# Side-chain replacements in a minibinder against cytidine deaminase

The starting design was a helical minibinder of 83 residues that had no convincing placement on its target, a cytidine deaminase from Bacteroidota. All structures and changes in binding described here were computed rather than measured.

Target sequence: MDIRKHSFEYHSYPDSAALPTADLRLLEEAREVTAQAYAPYSNFYVGAAILLANGIVVRGTNQENASFPAGICAERVALSTAASLYPGVPILTIAVSYHNPKGSNDAPISPCGICRQTLSEYEGRQQQAIRIIMGGQTGKVFVIPTIRHLLPLGFTAEDMQ

Starting binder: GIPAAQREADRIEAELSELMKKAGNPDEEMFRKARELQPRVERLRRQVARIERAAGPEDKYAVAELKFWVSYIQEHIAKLLAQ

Here is the predicted structure of the unmutated complex.
């Protein structure tokens, strides 16, 4: 029996004011767009903002559904829109935030499993890491260099060969 | 180059940030200062365009971030002036 370890580094900032300017502005875009989310079932309004290599920012919000499997997360909305409107333009950074009117807004939010797998697909398609900024309306902010840190031993197109 | 554009963007944004604090109670001085930022940010946009044309692959992140920064500044100046 062999024990194997996987470890990774990420940046933790005490608040968004400590971020590099471009990262702060992208997180602010994600925070602002939460107001456009449709989340009547969870009351957890998620916003995402994607910086593309051409300098364009694409936004997304979660869109819930009474049939929960028919809902789509903010990250998938933003990623799909970016790929549709700007095919072939690399995705550099995605910022994800939320607004929780009935609870805490002061901690980072991690992408769900579907969004982690979706980000992994886009990294593979473009052959380039996507930086991930995660924060609430206030409090700590995490910056992760690649979704691969959040999806160890993840499924990829290479596994289907 | 990129450092000079970054410094100018930082100066313009610092001035814009101060004006945004007055957005809830705007006065003629705020509007005048916001209008004075417009030609400066347009010069910055042109500078970033020149940087992009000359940039190599290693500068792609910085150039994309500068372009986003300029668009952000332009949008917020326009919002202040639309009050």
């Amino acid at each position: 029996m062999d024990i194997r370890k996987h470890s990774f580094e990420y940046h933790s900032y005490p608040d968004s004011a400590a971020l590099p300017t471009a990262d702060l502005r992208l997180l602010e875009e994600a925070r602002e767009v939460t107001a456009q989310a449709y989340a009547p079932y969870s009351n957890f309004y998620v916003g995402a903002a994607i910086l593309l290599a051409n300098g364009i920012v694409v936004r997304g919000t979660n869109q819930e559904n009474a049939s929960f499997p028919a809902g789509i997360c903010a990250e998938r909305v933003a990623l799909s829109t970016a790929a549709s409107l700007y095919p072939g333009v690399p995705i550099l950074t995605i910022a994800v935030s939320y607004h929780n009117p009935k609870g805490s807004n002061d901690a980072p939010i991690s992408p769900c499993g579907i969004c982690r797998q979706t980000l992994s697909e886009y990294e593979g398609r473009q052959q380039q890491a996507i930086r991930i900024i995660m924060g609430g309306q206030t409090g700590k902010v995490f910056v992760i260099p690649t979704i691969r840190h959040l999806l160890p031993l993840g499924f990829t197109a290479e596994d289907m060969q | 180059g990129i450092p000079a554009a970054q410094r100018e963007a930082d100066r313009i944004e610092a001035e814009l940030s101060e004006l945004m604090k007055k957005a809830g109670n705007p006065d003629e001085e705020m509007f005048r200062k916001a209008r004075e930022l417009q030609p400066r940010v347009e010069r910055l946009r042109r500078q970033v365009a020149r940087i992009e044309r000359a940039a190599g692959p290693e500068d792609k992140y910085a150039v994309a971030e500068l372009k986003f920064w300029v668009s952000y500044i332009q949008e917020h100046i326009a919002k202040l002036l639309a009050q």

Each mutant was built on, and compared with, the best design so far, called the reference. Replacements always refer to the binder.

## 1. F68K and W69Y

F68K and W69Y changed neighboring aromatics on helix 3, neither with defined contacts. Introduced into the reference, they produced a predicted loss in binding. The mutant also lacked a reliable pose, so no contact explained the result.

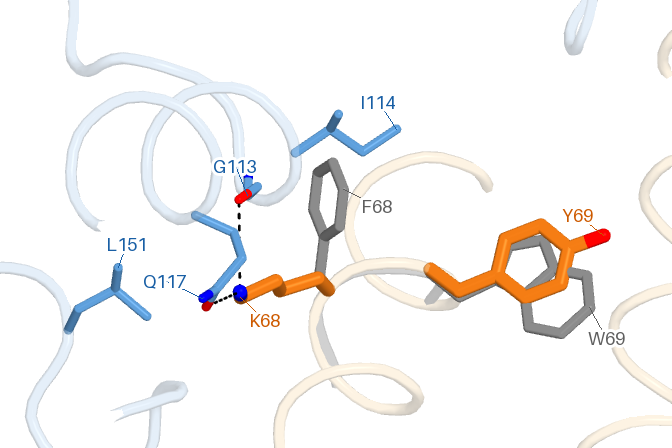
F68K and W69Y (old side chains gray, new orange), with the old binder laid onto the new pose beside target G113, I114, Q117 and L151 (blue). In every panel, a dashed line is a polar contact in that particular model; some don't hold up in repeat predictions, and the text doesn't count them.

## 2. F68Q

F68Q alone exchanged the same phenylalanine for a polar amide. It disfavored binding in the model, and the starting design remained the reference. Placement was still uncertain, although both mutants were consistent with a preference for a hydrophobic residue here.

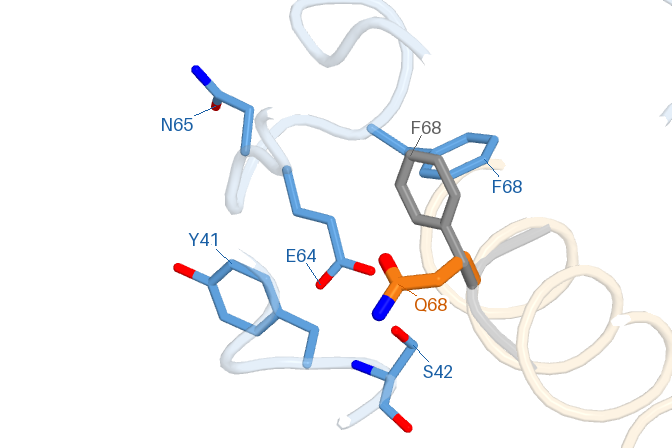
Binder F68Q, with the old binder laid onto the new pose near the target's Y41, S42, E64, N65 and F68.

## 3. Y61R

Y61R replaced a helix 3 tyrosine whose partners were unknown. With it applied, predicted binding was greatly enhanced, and the mutant became the reference.

The binder now had a defined pose. R61 lay against target L92 and hydrogen-bonded to its backbone and to target T93. Arginine's reach and multiple donors probably anchored the helix, despite the nearby positive charge of target R131.

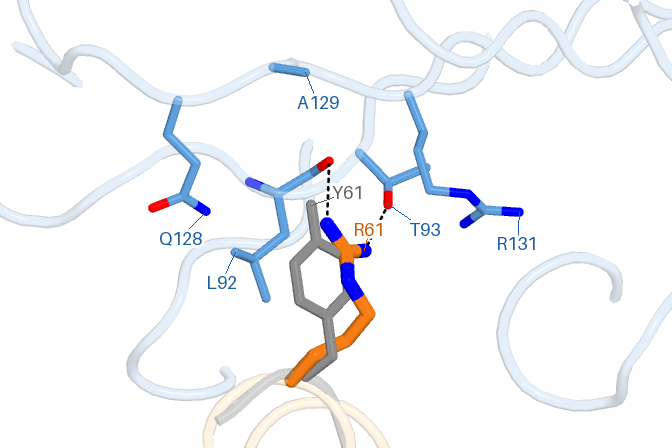
Y61R with target L92, T93, Q128, A129 and R131.

## 4. R61M, Y72F and K79R

This mutant combined R61M, Y72F and K79R. In the reference, R61 bonded to target L92 and T93, Y72 rested on target R25 and hydrogen-bonded to E28, and K79 formed a salt bridge with target E32.

Together the replacements produced a large loss in computed binding, and the pose became unreliable. Methionine cannot supply arginine's hydrogen bonds, a plausible cause, but Y72F also removed a donor, and the effects were not separated.

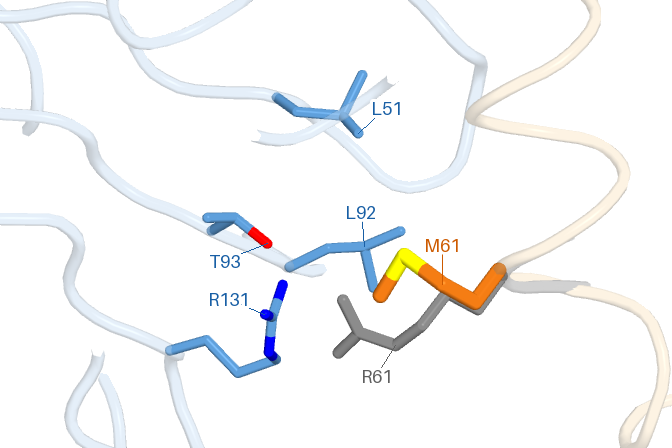
R61M laid onto the earlier design's pose, with target L51, L92, T93 and R131.

## 5. W69L and E75R

W69L shrank a tryptophan that touched target T21, while E75R reversed a negative charge lying close to target E29. The pair strongly favored predicted binding and was carried forward.

L69 fitted against target T21, A22 and R25, and R75 formed a salt bridge with E29. Binder D10 and E13 gained contacts with target T21, as did R61 with target R131, while Y72 and K79 lost their bonds to target E28 and E32. A closer fit and the change from repulsion to attraction could both have contributed.

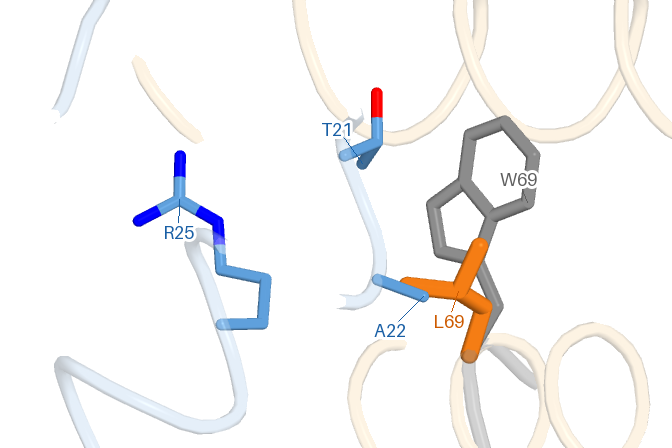
W69L with target T21, A22 and R25.

## 6. E65M

E65M removed a helix 3 carboxylate that sat against target A22, near the similarly charged D23. With it applied, modelled binding was reduced.

M65 still touched A22, and relieving the apparent repulsion might have been expected to help. The contacts did not account for the loss.

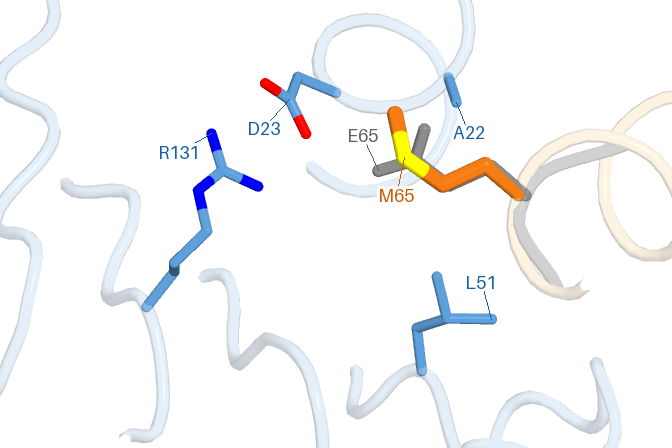
E65M with target A22, D23, L51 and R131.

## 7. E13Y and R75M

E13Y replaced a helix 1 glutamate that touched target T21 and paired with R25, and R75M replaced the partner of target E29. Introduced into the reference, they lowered predicted binding.

Y13 leaned on target R25, while M75 only grazed E29. Binder Y72 regained its hydrogen bond to target E28, but F68 lost contact with target A22. Giving up two salt bridges probably outweighed the gains, though the cost of each was unknown.

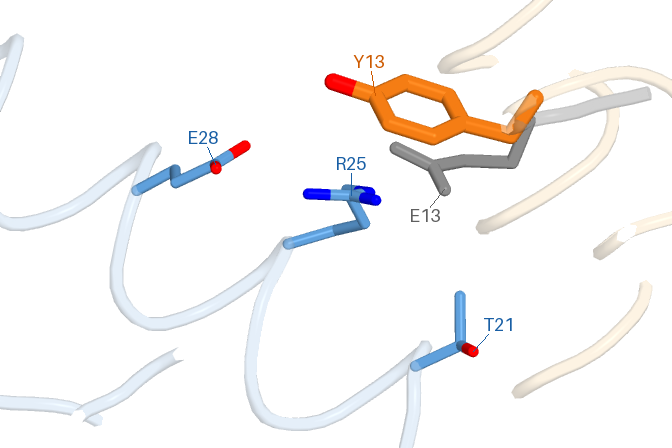
E13Y with target T21, R25 and E28.

## 8. E13S

E13S put a small hydroxyl side chain in place of that same glutamate beside target T21 and R25. It favored binding in the calculation and joined the reference.

S13 made both a backbone and a side-chain hydrogen bond with target R25, which also gained one from binder S17. Y72 bonded to target E28 and settled against E29. Serine may have let helix 1 approach R25 more closely than glutamate or tyrosine allowed, trading a salt bridge for a hydrogen-bond network.

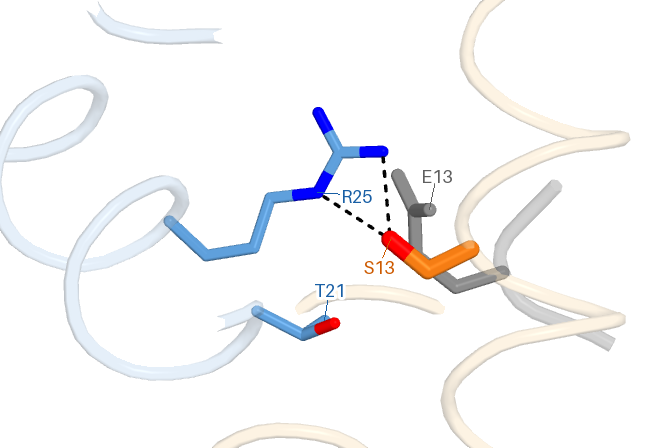
E13S with target T21 and R25.

## 9. E18V

E18V changed a helix 1 glutamate that had no persistent target contact. With it applied, predicted binding was essentially maintained, and the reference kept E18. Valine found no partner either, which suggested that the position lay outside the interface.

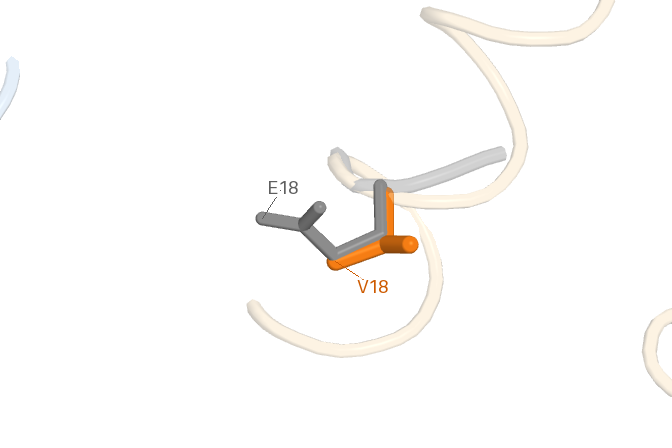
E18V, with no target residue close enough to draw.

## 10. K60I and E65D

On helix 3, K60I replaced a lysine that brushed target A53, and E65D shortened the acid resting on target A22. They produced no clear net change in computed binding and were not kept.

I60 reached target L92, and D65 retained A22. Binder R61 exchanged its hydrogen bond to target T93 for one to the backbone of A129. Compared with methionine, aspartate hinted that an acid suited position 65, although the two replacements might have offset each other.

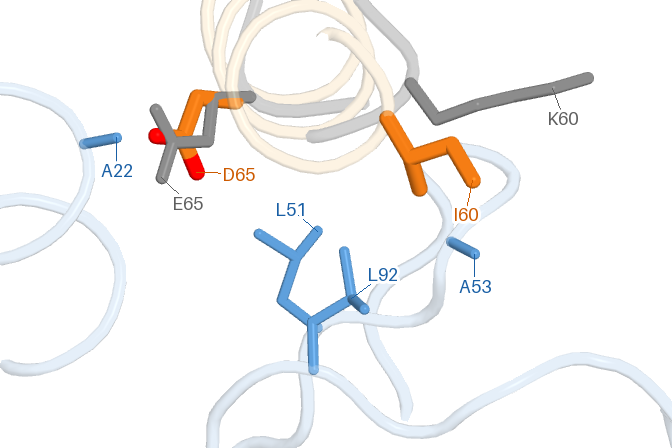
E65D and K60I with target A22, L51, A53 and L92.

## 11. L69R

L69R introduced a charge where leucine nestled among target T21, A22 and R25. It strongly disfavored predicted binding, and no dependable pose remained. A long cation probably fitted this compact patch poorly, particularly next to the positive R25.

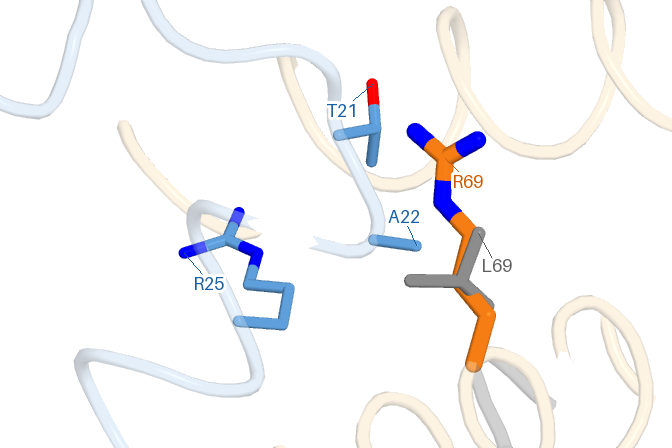
L69R laid onto the earlier design's pose, with target T21, A22 and R25.

## 12. K60A, A64K and R75L

K60A and A64K changed two residues facing target A53, which K60 skimmed and A64 sat against. R75L replaced an arginine that by now bridged target E29 and E32, near the like charge of target R59. With all three applied, modelled binding was sharply reduced.

The binder could no longer be placed reliably. Lysine may have crowded the target loop at A53, and leucine could not form salt bridges, but no single cause was isolated.

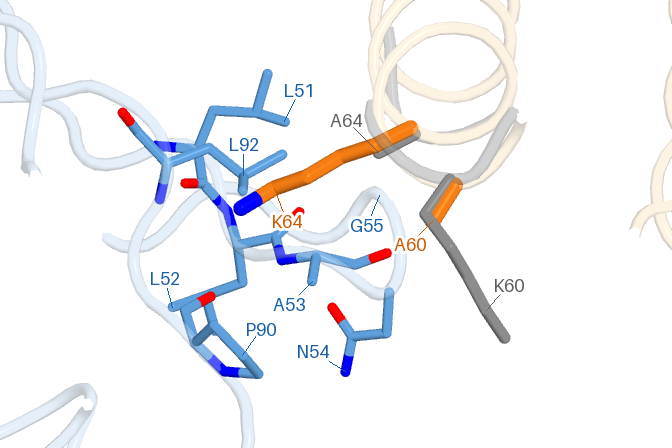
A64K and K60A laid onto the earlier design's pose, with target L51, A53, N54 and L92 among the residues drawn.

## 13. K60T, I73Y and K79R

K60T, I73Y and K79R all lay on helix 3. K60 and K79 made only glancing contact with target A53 and E32, respectively, and I73 had no steady partner. Introduced into the reference, the three produced a predicted gain in binding and were retained.

T60 packed against target A53, R79 formed a salt bridge with E32, and Y73 just reached T21. Firmer contacts at both ends of the binding face offered a likely explanation, though the gain belonged to the set.

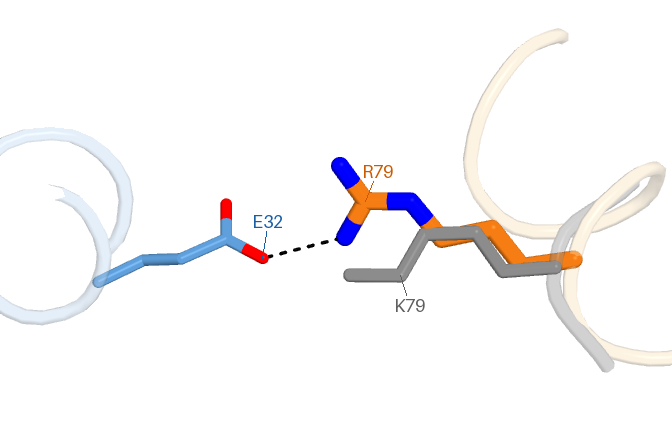
K79R with target E32.

## 14. A9V, L69V and Y72Q

A9V enlarged a helix 1 alanine that grazed target T21. L69V shortened the leucine on target T21, A22 and R25, and Y72Q replaced the tyrosine that covered target R25 and E29 and bonded to E28. The combination disfavored computed binding.

V9 now pressed on T21, but V69 lost it. Q72 still touched R25 and hydrogen-bonded to its backbone and to E29. These contacts apparently did not make up for leucine's reach, tyrosine's broad ring, or both.

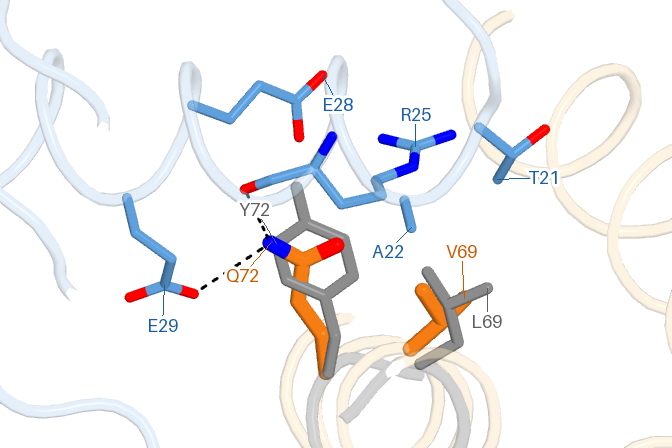
Y72Q and L69V with target T21, A22, R25, E28 and E29.

## 15. D10Q and F68S

D10Q altered a helix 1 residue hydrogen-bonded to target T21, and F68S removed a ring seated among target R25, L26, E29, L51 and V57. With both applied, predicted binding fell steeply.

The pose was no longer well defined. Serine probably left the hydrophobic patch unfilled, in keeping with the earlier polar replacements of F68, although D10Q may have contributed.

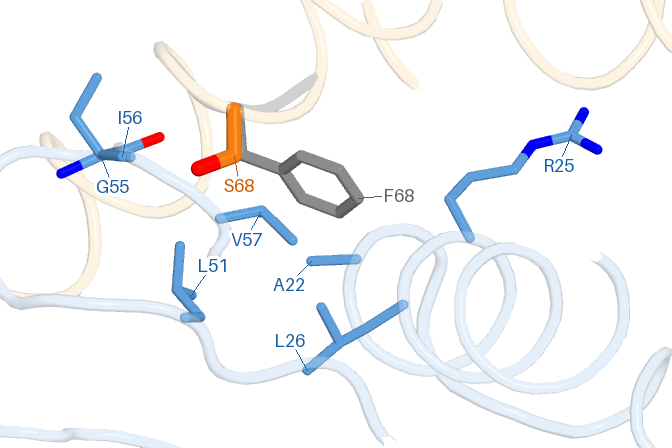
F68S laid onto the earlier design's pose, with target R25, L26, L51 and V57 among the residues drawn.

## The final design and what the target wants

Mutant 13 was the best overall, carrying E13S, K60T, Y61R, W69L, I73Y, E75R and K79R. Its predicted binding was far better than that of the start, and its modelled interface was well defined.

Final binder: GIPAAQREADRISAELSELMKKAGNPDEEMFRKARELQPRVERLRRQVARIERAAGPEDTRAVAELKFLVSYYQRHIARLLAQ

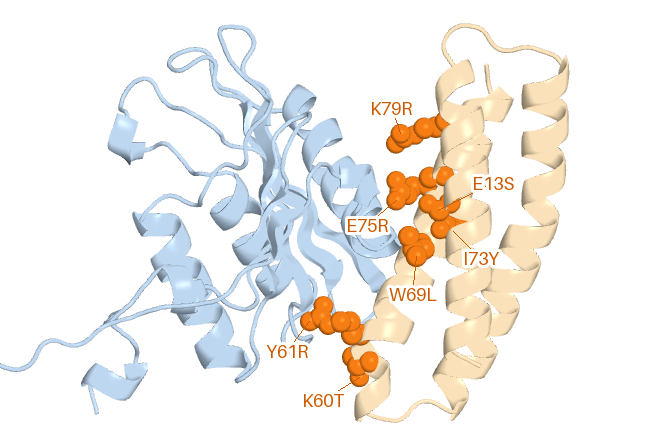
The final complex, with the target pale blue, the binder pale orange and side chains that differ from the start as orange spheres.

The predictions favored a hydrophobic center on helix 3, with phenylalanine at 68 against target L26, L51 and V57, leucine at 69 against T21 and A22, and tyrosine at 72 across R25 and E29. Arginines flanked it, with binder R61 hydrogen-bonding to target L92 and T93, and R75 and R79 pairing with target E29 and E32. On helix 1, short polar side chains were preferred, S13 and S17 engaging target R25 and D10 engaging T21. The evidence was most direct at 13, 61, 68 and 69, where single replacements were tried.

The models also supported keeping an acid at 65 despite nearby target D23 and, more tentatively, a small residue at 64 beside target A53. They argued against polar residues at 68, a positive charge at 69, and combinations that put nonpolar side chains in place of the arginines at 61 or 75.